The target was a protein from Coriobacteriia that contains a CdiA C-terminal tRNA nuclease domain. Its binding site lay mainly on strands and adjoining loops, where hydrophobic side chains sat among acidic ones.

Target sequence, which may represent a single domain: MPETGNIVIQGGVKPWPHELRTAEALAAHDLTVTFLVRKEGEHQSSADVEIDGIEWEMKSPISNNLSNVQKTLRKAAHQSSCIIYDSQRVKNLTDQQIERELRKQAKAFRSIKHVIFVTKKRNLIDIK

Starting binder, a nanobody (VHH): EVQLLESGGGEVQPGGSLRLSCAASPFNISWSRMSWYRQAPGKQREWVSVIRFLGIIEYAESVKGRFTISRDNAKNTLYLQMSSLRAEDTAVYYCAREYKQIGEVTILSWGQGTLVTVKP

Backbone model:
């Protein structure tokens, strides 16, 4: 059992590099992130992860506009009510701008129970 | 090495209050699943309360409304504010760091315990 945060990869799972970077930021804050085996027959572009017994959808969009925040949350909400949004690949927008938009959009989506924002500086912000 | 250092136990009259503290190191309590347990003489250790990552708080039914779990992230310290204390609250109280997977909770670390005695 880990004494601090950790990344656990279930057999056969191959996370994308950006997914690993998001998981590393979470682990640096003493969370254990488990990449779960995907269900057979579904073609998914994002990894299924578990933190604290909850399944999370991780999103790290490549984007340069605020309108993408809503689109990203809408897509993620179809997969889980618990969402991790990482701005690591968002260009030309500050984390302050992104945080404000995340709070606005997450409030608007009733199906979303939790949103964690992983900032460019690799800090965690509790959005919802 | 992980340390959980409890303090604040003692003797108190029924209806009184105590605040327990648990200083944690070297891990960051802000995002950790942290809990309190207690063990009365001759009984099994029982869960009292948890503060989960994201600040989700749960209480055992027997203490709900009387006990408040909280944390101070700057001091890396977990608290249990106990009020309206009763004789049945007499126990050694332990803080714990937990790890949860679906369907399973594992205790990563226990504190040494602090004794709370509610005297008649």
């Amino acid at each position: 059992m880990p004494e601090t945060g950790n990344i656990v990869i279930q057999g056969g799972v191959k996370p994308w590099p950006h997914e690993l970077r998001t998981a590393e930021a979470l682990a640096a804050h003493d969370l254990t992130v488990t990449f779960l085996v995907r269900k057979e027959g579904e073609h998914q572009s994002s990894a299924d992860v578990e933190i604290d017994g909850i399944e999370w959808e991780m999103k790290s969009p490549i984007s340069n506009n605020l309108s993408n925040v809503q689109k990203t949350l809408r897509k993620a909400a179809h997969q889980s009510s618990c969402i991790i949004y990482d701005s690591q690949r968002v260009k030309n927008l500050t984390d302050q701008q992104i945080e404000r938009e995340l709070r606005k959009q997450a409030k608007a989506f009733r199906s979303i129970k939790h949103v964690i924002f992983v900032t460019k500086k690799r800090n965690l912000i509790d959005i919802k | 090495e992980v340390q959980l250092l409890e303090s604040g136990g003692g003797e108190v009259q029924p209806g009184g209050s105590l605040r327990l503290s648990c200083a944690a190191s070297p891990f960051n309590i802000s995002w950790s699943r942290m809990s309190w347990y207690r063990q009365a003489p001759g009984k099994q250790r029982e869960w009292v309360s948890v503060i989960r990552f994201l600040g989700i708080i749960e209480y055992a039914e027997s203490v709900k409304g009387r006990f408040t779990i909280s944390r101070d992230n700057a001091k890396n310290t977990l608290y249990l504010q106990m009020s309206s204390l009763r004789a049945e609250d007499t126990a050694v109280y332990y803080c714990a760091r937990e790890y949860k997977q679906i369907g399973e909770v594992t205790i990563l670390s226990w504190g040494q315990g602090t004794l709370v005695t509610v005297k008649p």

All structures and binding outcomes described here were predicted, and none was measured. Each round was compared with the baseline, the best design up to that point. Mutations refer to the binder, and residues are numbered sequentially along each chain, not by an antibody scheme.

## Round 1: R52T/L54P

R52T/L54P, in CDR2, was predicted to boost binding and became the baseline. Binder Arg52 had formed a salt bridge with target Asp52, which threonine only grazed. Proline kept leucine's contacts with target Trp56 and His114 and exchanged Ile116 for Ile54, while binder Phe53 gained a backbone hydrogen bond to target Asp52. A better-seated loop may have outweighed the lost salt bridge, but neither mutation was tested alone.

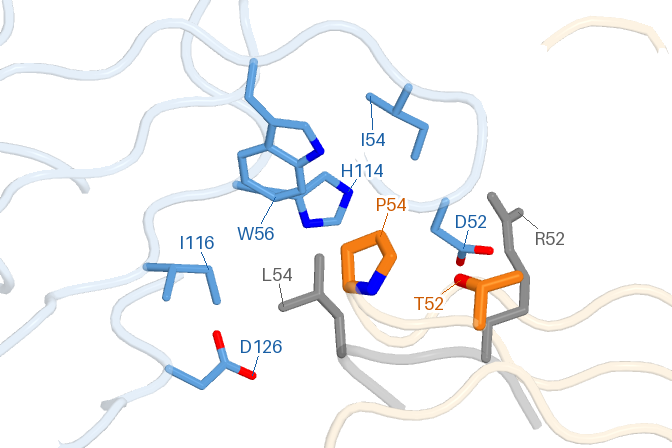
R52T/L54P beside target Asp52, Ile54, Trp56 and His114, with old side chains in gray, new ones in orange and target residues in blue. Only one of the repeated predictions is pictured each time, with dashes for its possible hydrogen bonds; the description keeps to bonds found in a majority of the models.

## Round 2: W31R/P54L

W31R/P54L made the design much less likely to bind, by the model, and was discarded. In CDR1, binder Trp31 had rested against target His29, Leu31, Leu124, Ile125 and Asp126. Arginine kept both leucine contacts and formed a salt bridge with Asp126, but covered less of the patch. Binder Leu54 lacked proline's contact with target Ile54, so either mutation could have contributed.

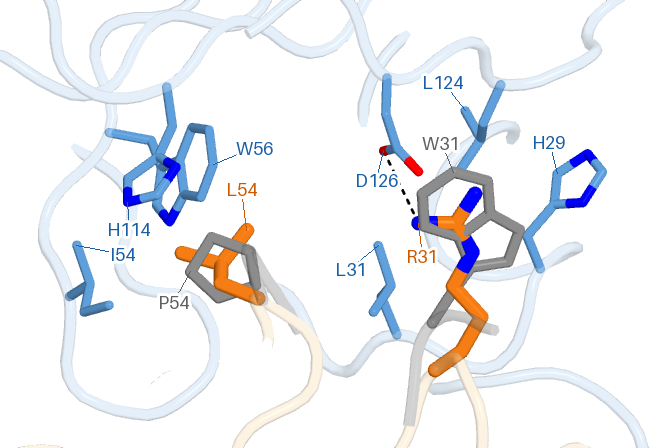
W31R/P54L with target Leu31, Trp56, His114, Leu124 and Asp126.

## Round 3: W31H

W31H was predicted to diminish binding sharply, and tryptophan stayed. The variant could not be placed reliably on the target, leaving its contacts unknown. Histidine, though aromatic, was probably too small and polar to replace tryptophan against target Leu31, Leu124 and Ile125.

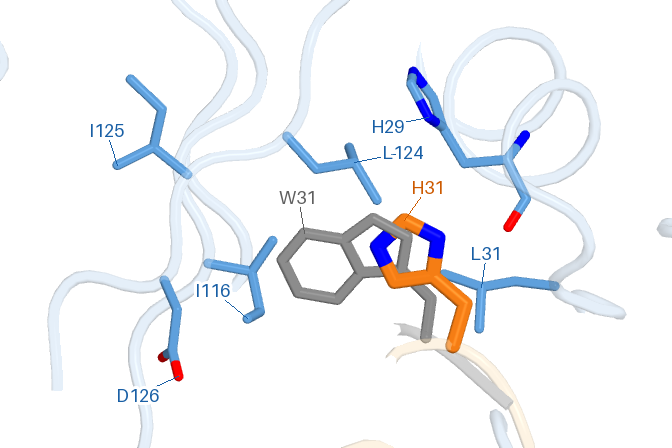
W31H with target His29, Leu31, Leu124, Ile125 and Asp126.

## Round 4: R33T

With R33T, the model rated binding less likely, and the baseline stood. The salt bridge from binder Arg33 in CDR1 to target Asp52 gave way to a hydrogen bond, and binder Phe53 lost its backbone hydrogen bond to the same aspartate. A new salt bridge between binder Arg97 and target Asp30 did not compensate, suggesting that a positive charge was useful beside target Asp52.

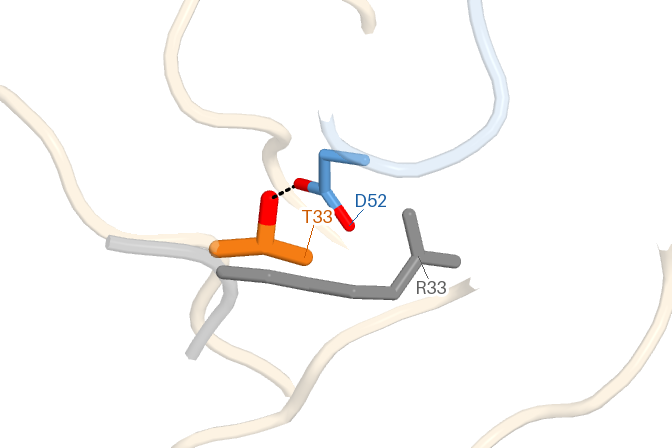
R33T beside target Asp52.

## Round 5: F27L

F27L boosted predicted binding and was carried forward. Binder Phe27 in CDR1 had hardly reached target Asp30, whereas leucine settled against it, perhaps because a smaller, branched side chain fitted that loop more easily. Binder Pro54 also traded its contact with target Ile54 for one with Ile116.

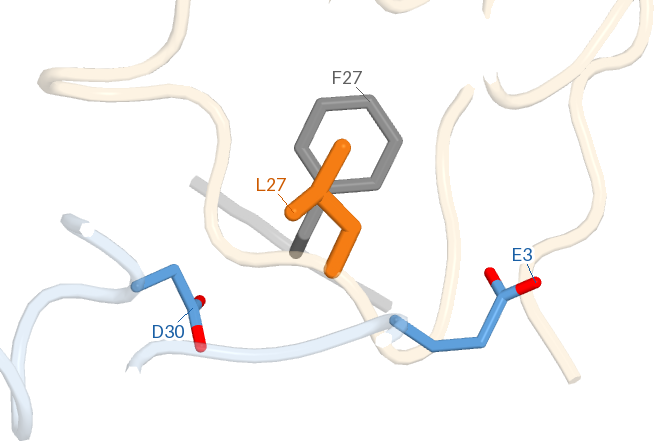
F27L near target Glu3 and Asp30.

## Round 6: W31S

W31S left the nanobody far less likely to bind, by the model, and was dropped. No dependable arrangement of the complex emerged. Serine's short polar side chain presumably could not cover the target surface around His29 and Leu124 that tryptophan had occupied.

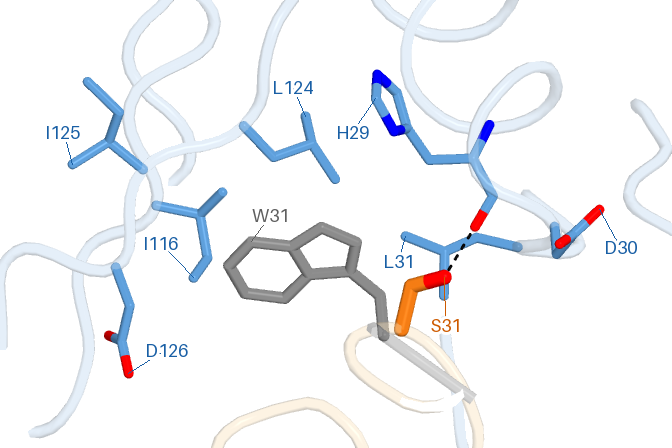
W31S with target His29, Leu31, Leu124, Ile125 and Asp126.

## Round 7: P54V

P54V was predicted to diminish binding greatly, so proline was retained. Valine still met target Trp56 and His114 but lost Ile116. Binder Phe53 also lost its backbone hydrogen bond to target Asp52, and binder Trp31 parted from target His29 and Leu31. These wider changes suggested that proline's constrained backbone helped position the binder.

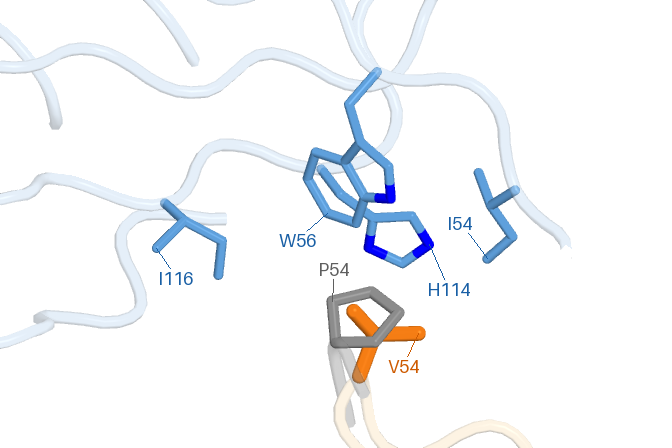
P54V among target Ile54, Trp56, His114 and Ile116.

## Round 8: Y99L

Y99L, in CDR3, was more likely to bind, by the model, and became the baseline. Tyrosine had touched target Met1 and Thr32, while leucine touched only Thr32. Binder Pro54 lost contact with target Ile116, and binder Ile102 stopped packing against target Glu50 and Gly53. A compact aliphatic group may have suited the threonine's methyl group, but the contacts did not explain the gain.

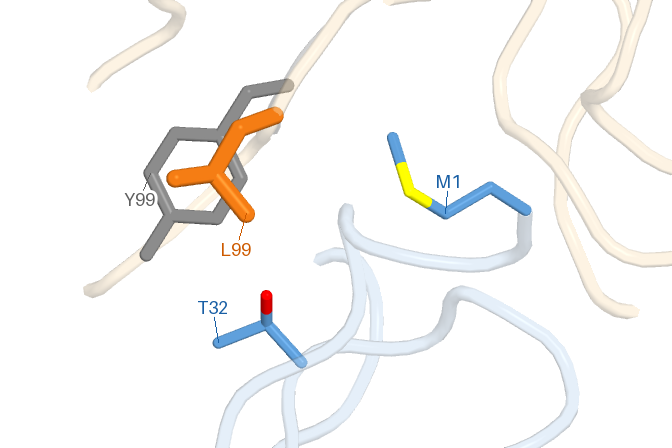
Y99L beside target Met1 and Thr32.

## Round 9: I102L

I102L was predicted to boost binding and was kept. Both residues made a backbone hydrogen bond from CDR3 to target Glu50, so the contacts offered no explanation. Moving the side-chain branch farther from the backbone may have eased the loop's conformation.

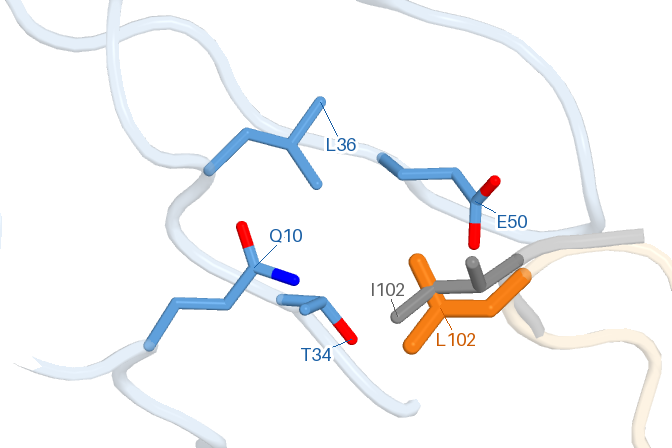
I102L near target Gln10, Thr34, Leu36 and Glu50.

## Round 10: F53N

F53N greatly diminished predicted binding and was rejected. Binder Phe53 had lain against target Leu31, Ile51, Asp52, Trp56 and Ile116, with a backbone hydrogen bond to Asp52. Asparagine retained only the Leu31 contact, and the binder shifted on the target. A small amide was probably a poor match for this largely hydrophobic cluster.

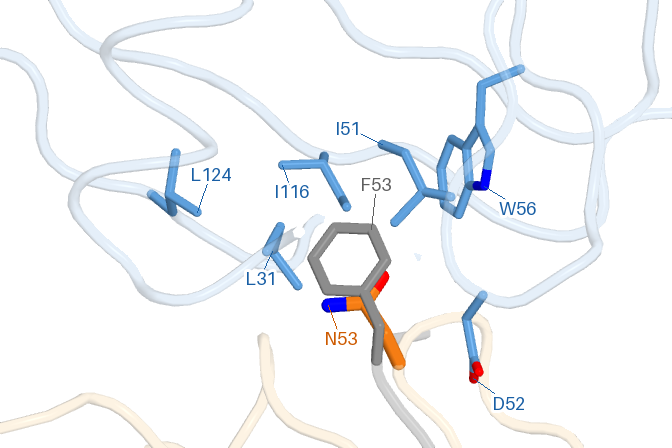
F53N among target Leu31, Ile51, Asp52, Trp56 and Ile116.

## Round 11: P54S

The model rated P54S much less likely to bind, leaving the baseline unchanged. Proline in this baseline contacted target Ile54, Trp56 and His114, whereas serine reached only Trp56. Binder Trp31 also lost target His29. Serine offered neither the nonpolar surface nor the rigidity of proline, and both may have mattered.

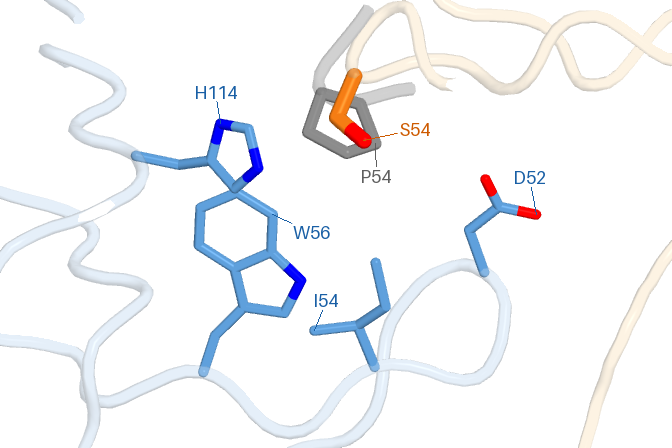
P54S with target Asp52, Ile54, Trp56 and His114.

## Round 12: P54Y

P54Y was predicted to diminish binding and was not adopted. Tyrosine preserved the contacts with target Ile54, Trp56 and His114 and added hydrogen bonds with target Asp52 and His114. However, binder Phe53 lost its backbone hydrogen bond to target Asp52, and binder Lys100 no longer lay against that residue. Accommodating the large ring may have cost more than its new contacts returned.

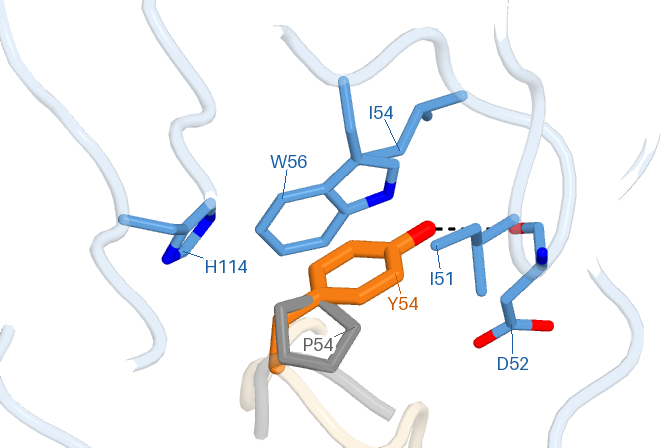
P54Y with target Ile51, Asp52, Ile54, Trp56 and His114.

## Round 13: P26G/P54M

P26G/P54M made binding less likely, by the model, and neither mutation was kept. Binder position 26 had no stable target contact before or after, and methionine retained proline's contacts with target Ile54, Trp56 and His114. Elsewhere, binder Leu27 and Trp31 lost target Asp30 and His29, respectively, and binder Phe53 lost its backbone hydrogen bond. Removing two prolines may have loosened both loops, although their effects could not be separated.

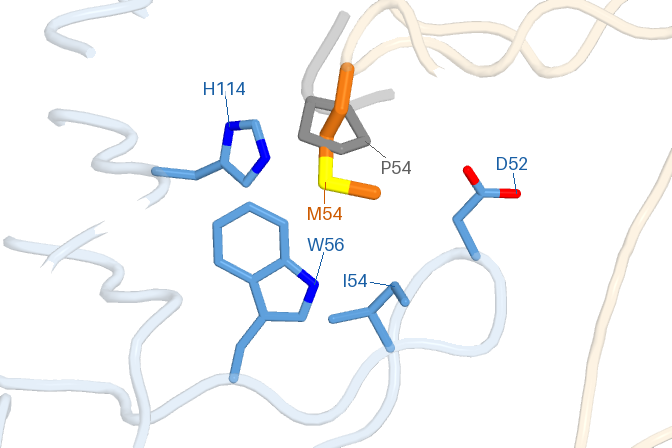
P54M beside target Asp52, Ile54, Trp56 and His114.

## Round 14: F53L

Predicted binding diminished with F53L, and phenylalanine remained. Leucine reached the same target residues, Leu31, Ile51, Asp52, Trp56 and Ile116, and kept the backbone hydrogen bond. Binder Trp31 exchanged target His29 for Ile116. The contacts gave no clear cause, though the aromatic ring may have filled the cluster more completely.

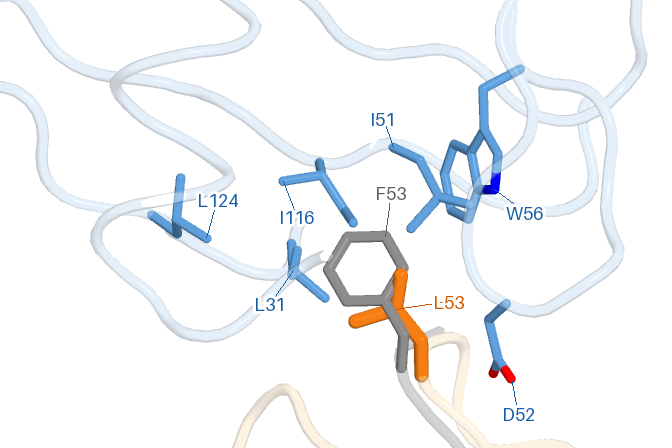
F53L among target Leu31, Ile51, Asp52, Trp56 and Ile116.

## Round 15: P54A

P54A was far less likely to bind, by the model, and was set aside. Alanine touched target Trp56 and His114 but missed Ile54, and binder Trp31 lost target His29. A lone methyl group apparently could not reproduce the shape and restraint of the proline ring.

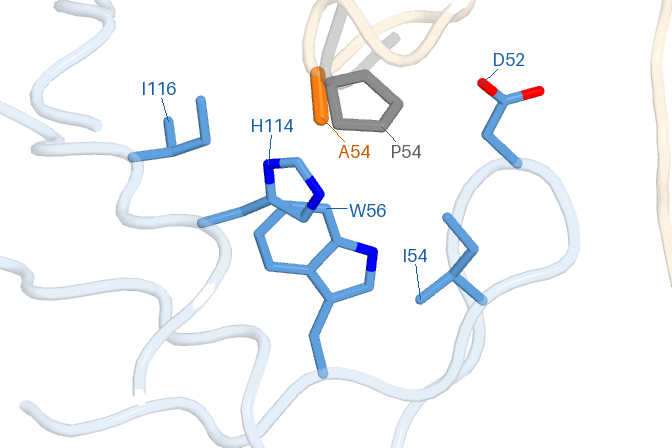
P54A near target Ile54, Trp56, His114 and Ile116.

## Round 16: W31V

W31V was predicted to diminish binding severely, and the baseline held. Binder Trp31 had spanned target His29, Leu124, Ile125 and Asp126, while valine merely brushed target His29 and Leu31. Hydrophobicity without the reach of the indole ring seemed insufficient.

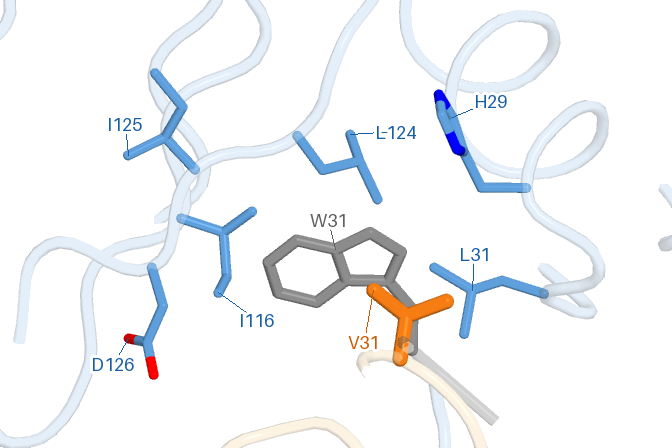
W31V with target His29, Leu31, Leu124, Ile125 and Asp126.

## Round 17: P26G/W31R

With P26G/W31R, the model again rated binding far less likely, and the pair was discarded. Binder Gly26 only grazed target Glu3. Arginine contacted target Leu124 and formed a salt bridge with Asp126, but lacked tryptophan's contacts with His29 and Ile125. Binder Leu27 and Lys100 also lost target Asp30 and Asp52, respectively. Arginine was never tested alone, but the result was consistent with the other replacements of binder Trp31.

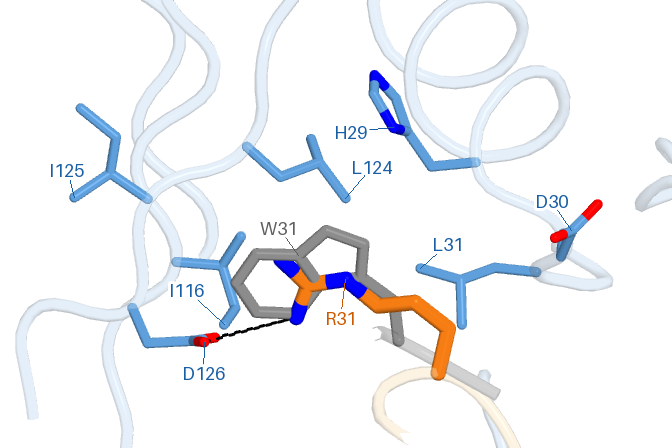
W31R with target His29, Leu124, Ile125 and Asp126.

## Round 18: Q101V

Q101V diminished predicted binding and was not retained. Binder Gln101 in CDR3 had formed a hydrogen bond with target Thr34, whereas valine made only glancing contact with target Thr32, Thr34 and Glu50. The loss probably reflected valine's shorter reach and lack of a polar group.

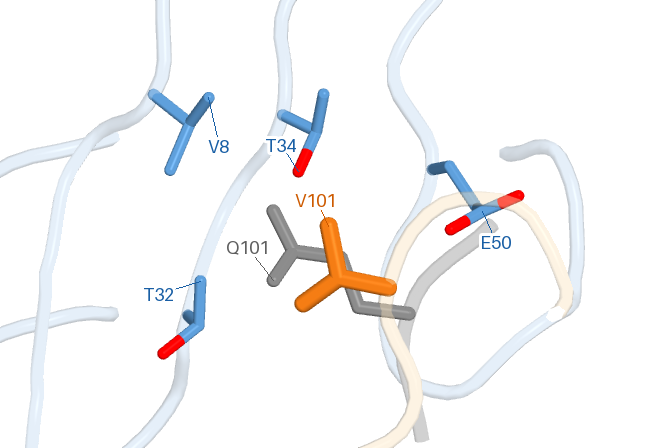
Q101V near target Val8, Thr32, Thr34 and Glu50.

## Final design and target preferences

The best design was the baseline set in round 9, carrying F27L/R52T/L54P/Y99L/I102L. By the model, it was far more likely to bind than the starting nanobody, and its interface was predicted with confidence.

Final sequence: EVQLLESGGGEVQPGGSLRLSCAASPLNISWSRMSWYRQAPGKQREWVSVITFPGIIEYAESVKGRFTISRDNAKNTLYLQMSSLRAEDTAVYYCARELKQLGEVTILSWGQGTLVTVKP

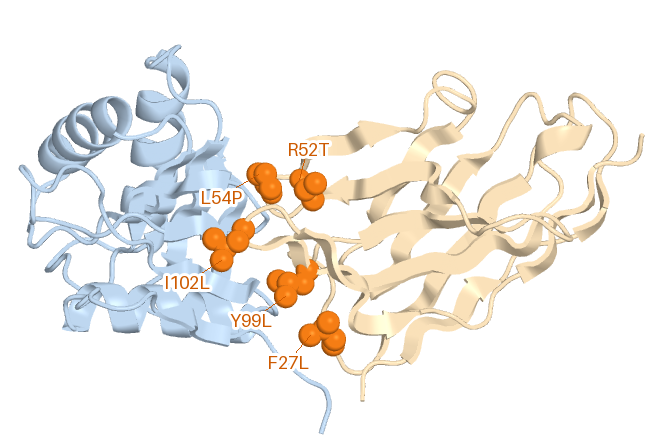
The final complex, with the target in pale blue, the binder in pale orange and side chains that differ from the start as orange spheres.

The predictions favored an interface carried by three binder residues: a broad tryptophan at 31 against target His29 and Leu124 to Asp126, a phenylalanine at 53 in the hydrophobic cluster around target Ile51 and Trp56, and a proline at 54 against target Ile54, Trp56 and His114. Around this core, they favored a positive charge at binder position 33 for target Asp52 and a hydrogen-bonding side chain at 101 for target Thr34. Leucine was preferred to the starting residues at binder positions 27, 99 and 102, and backbone hydrogen bonds tied binder Lys100 and Leu102 to target Gly53 and Glu50.

The predictions argued against shrinking binder Trp31, placing a smaller or especially a polar residue at 53, exchanging Pro54 for either small or bulky residues, and giving up the polar interactions at 33 and 101. They also disfavored designs that gained a salt bridge or hydrogen bond while disturbing the fit of the core.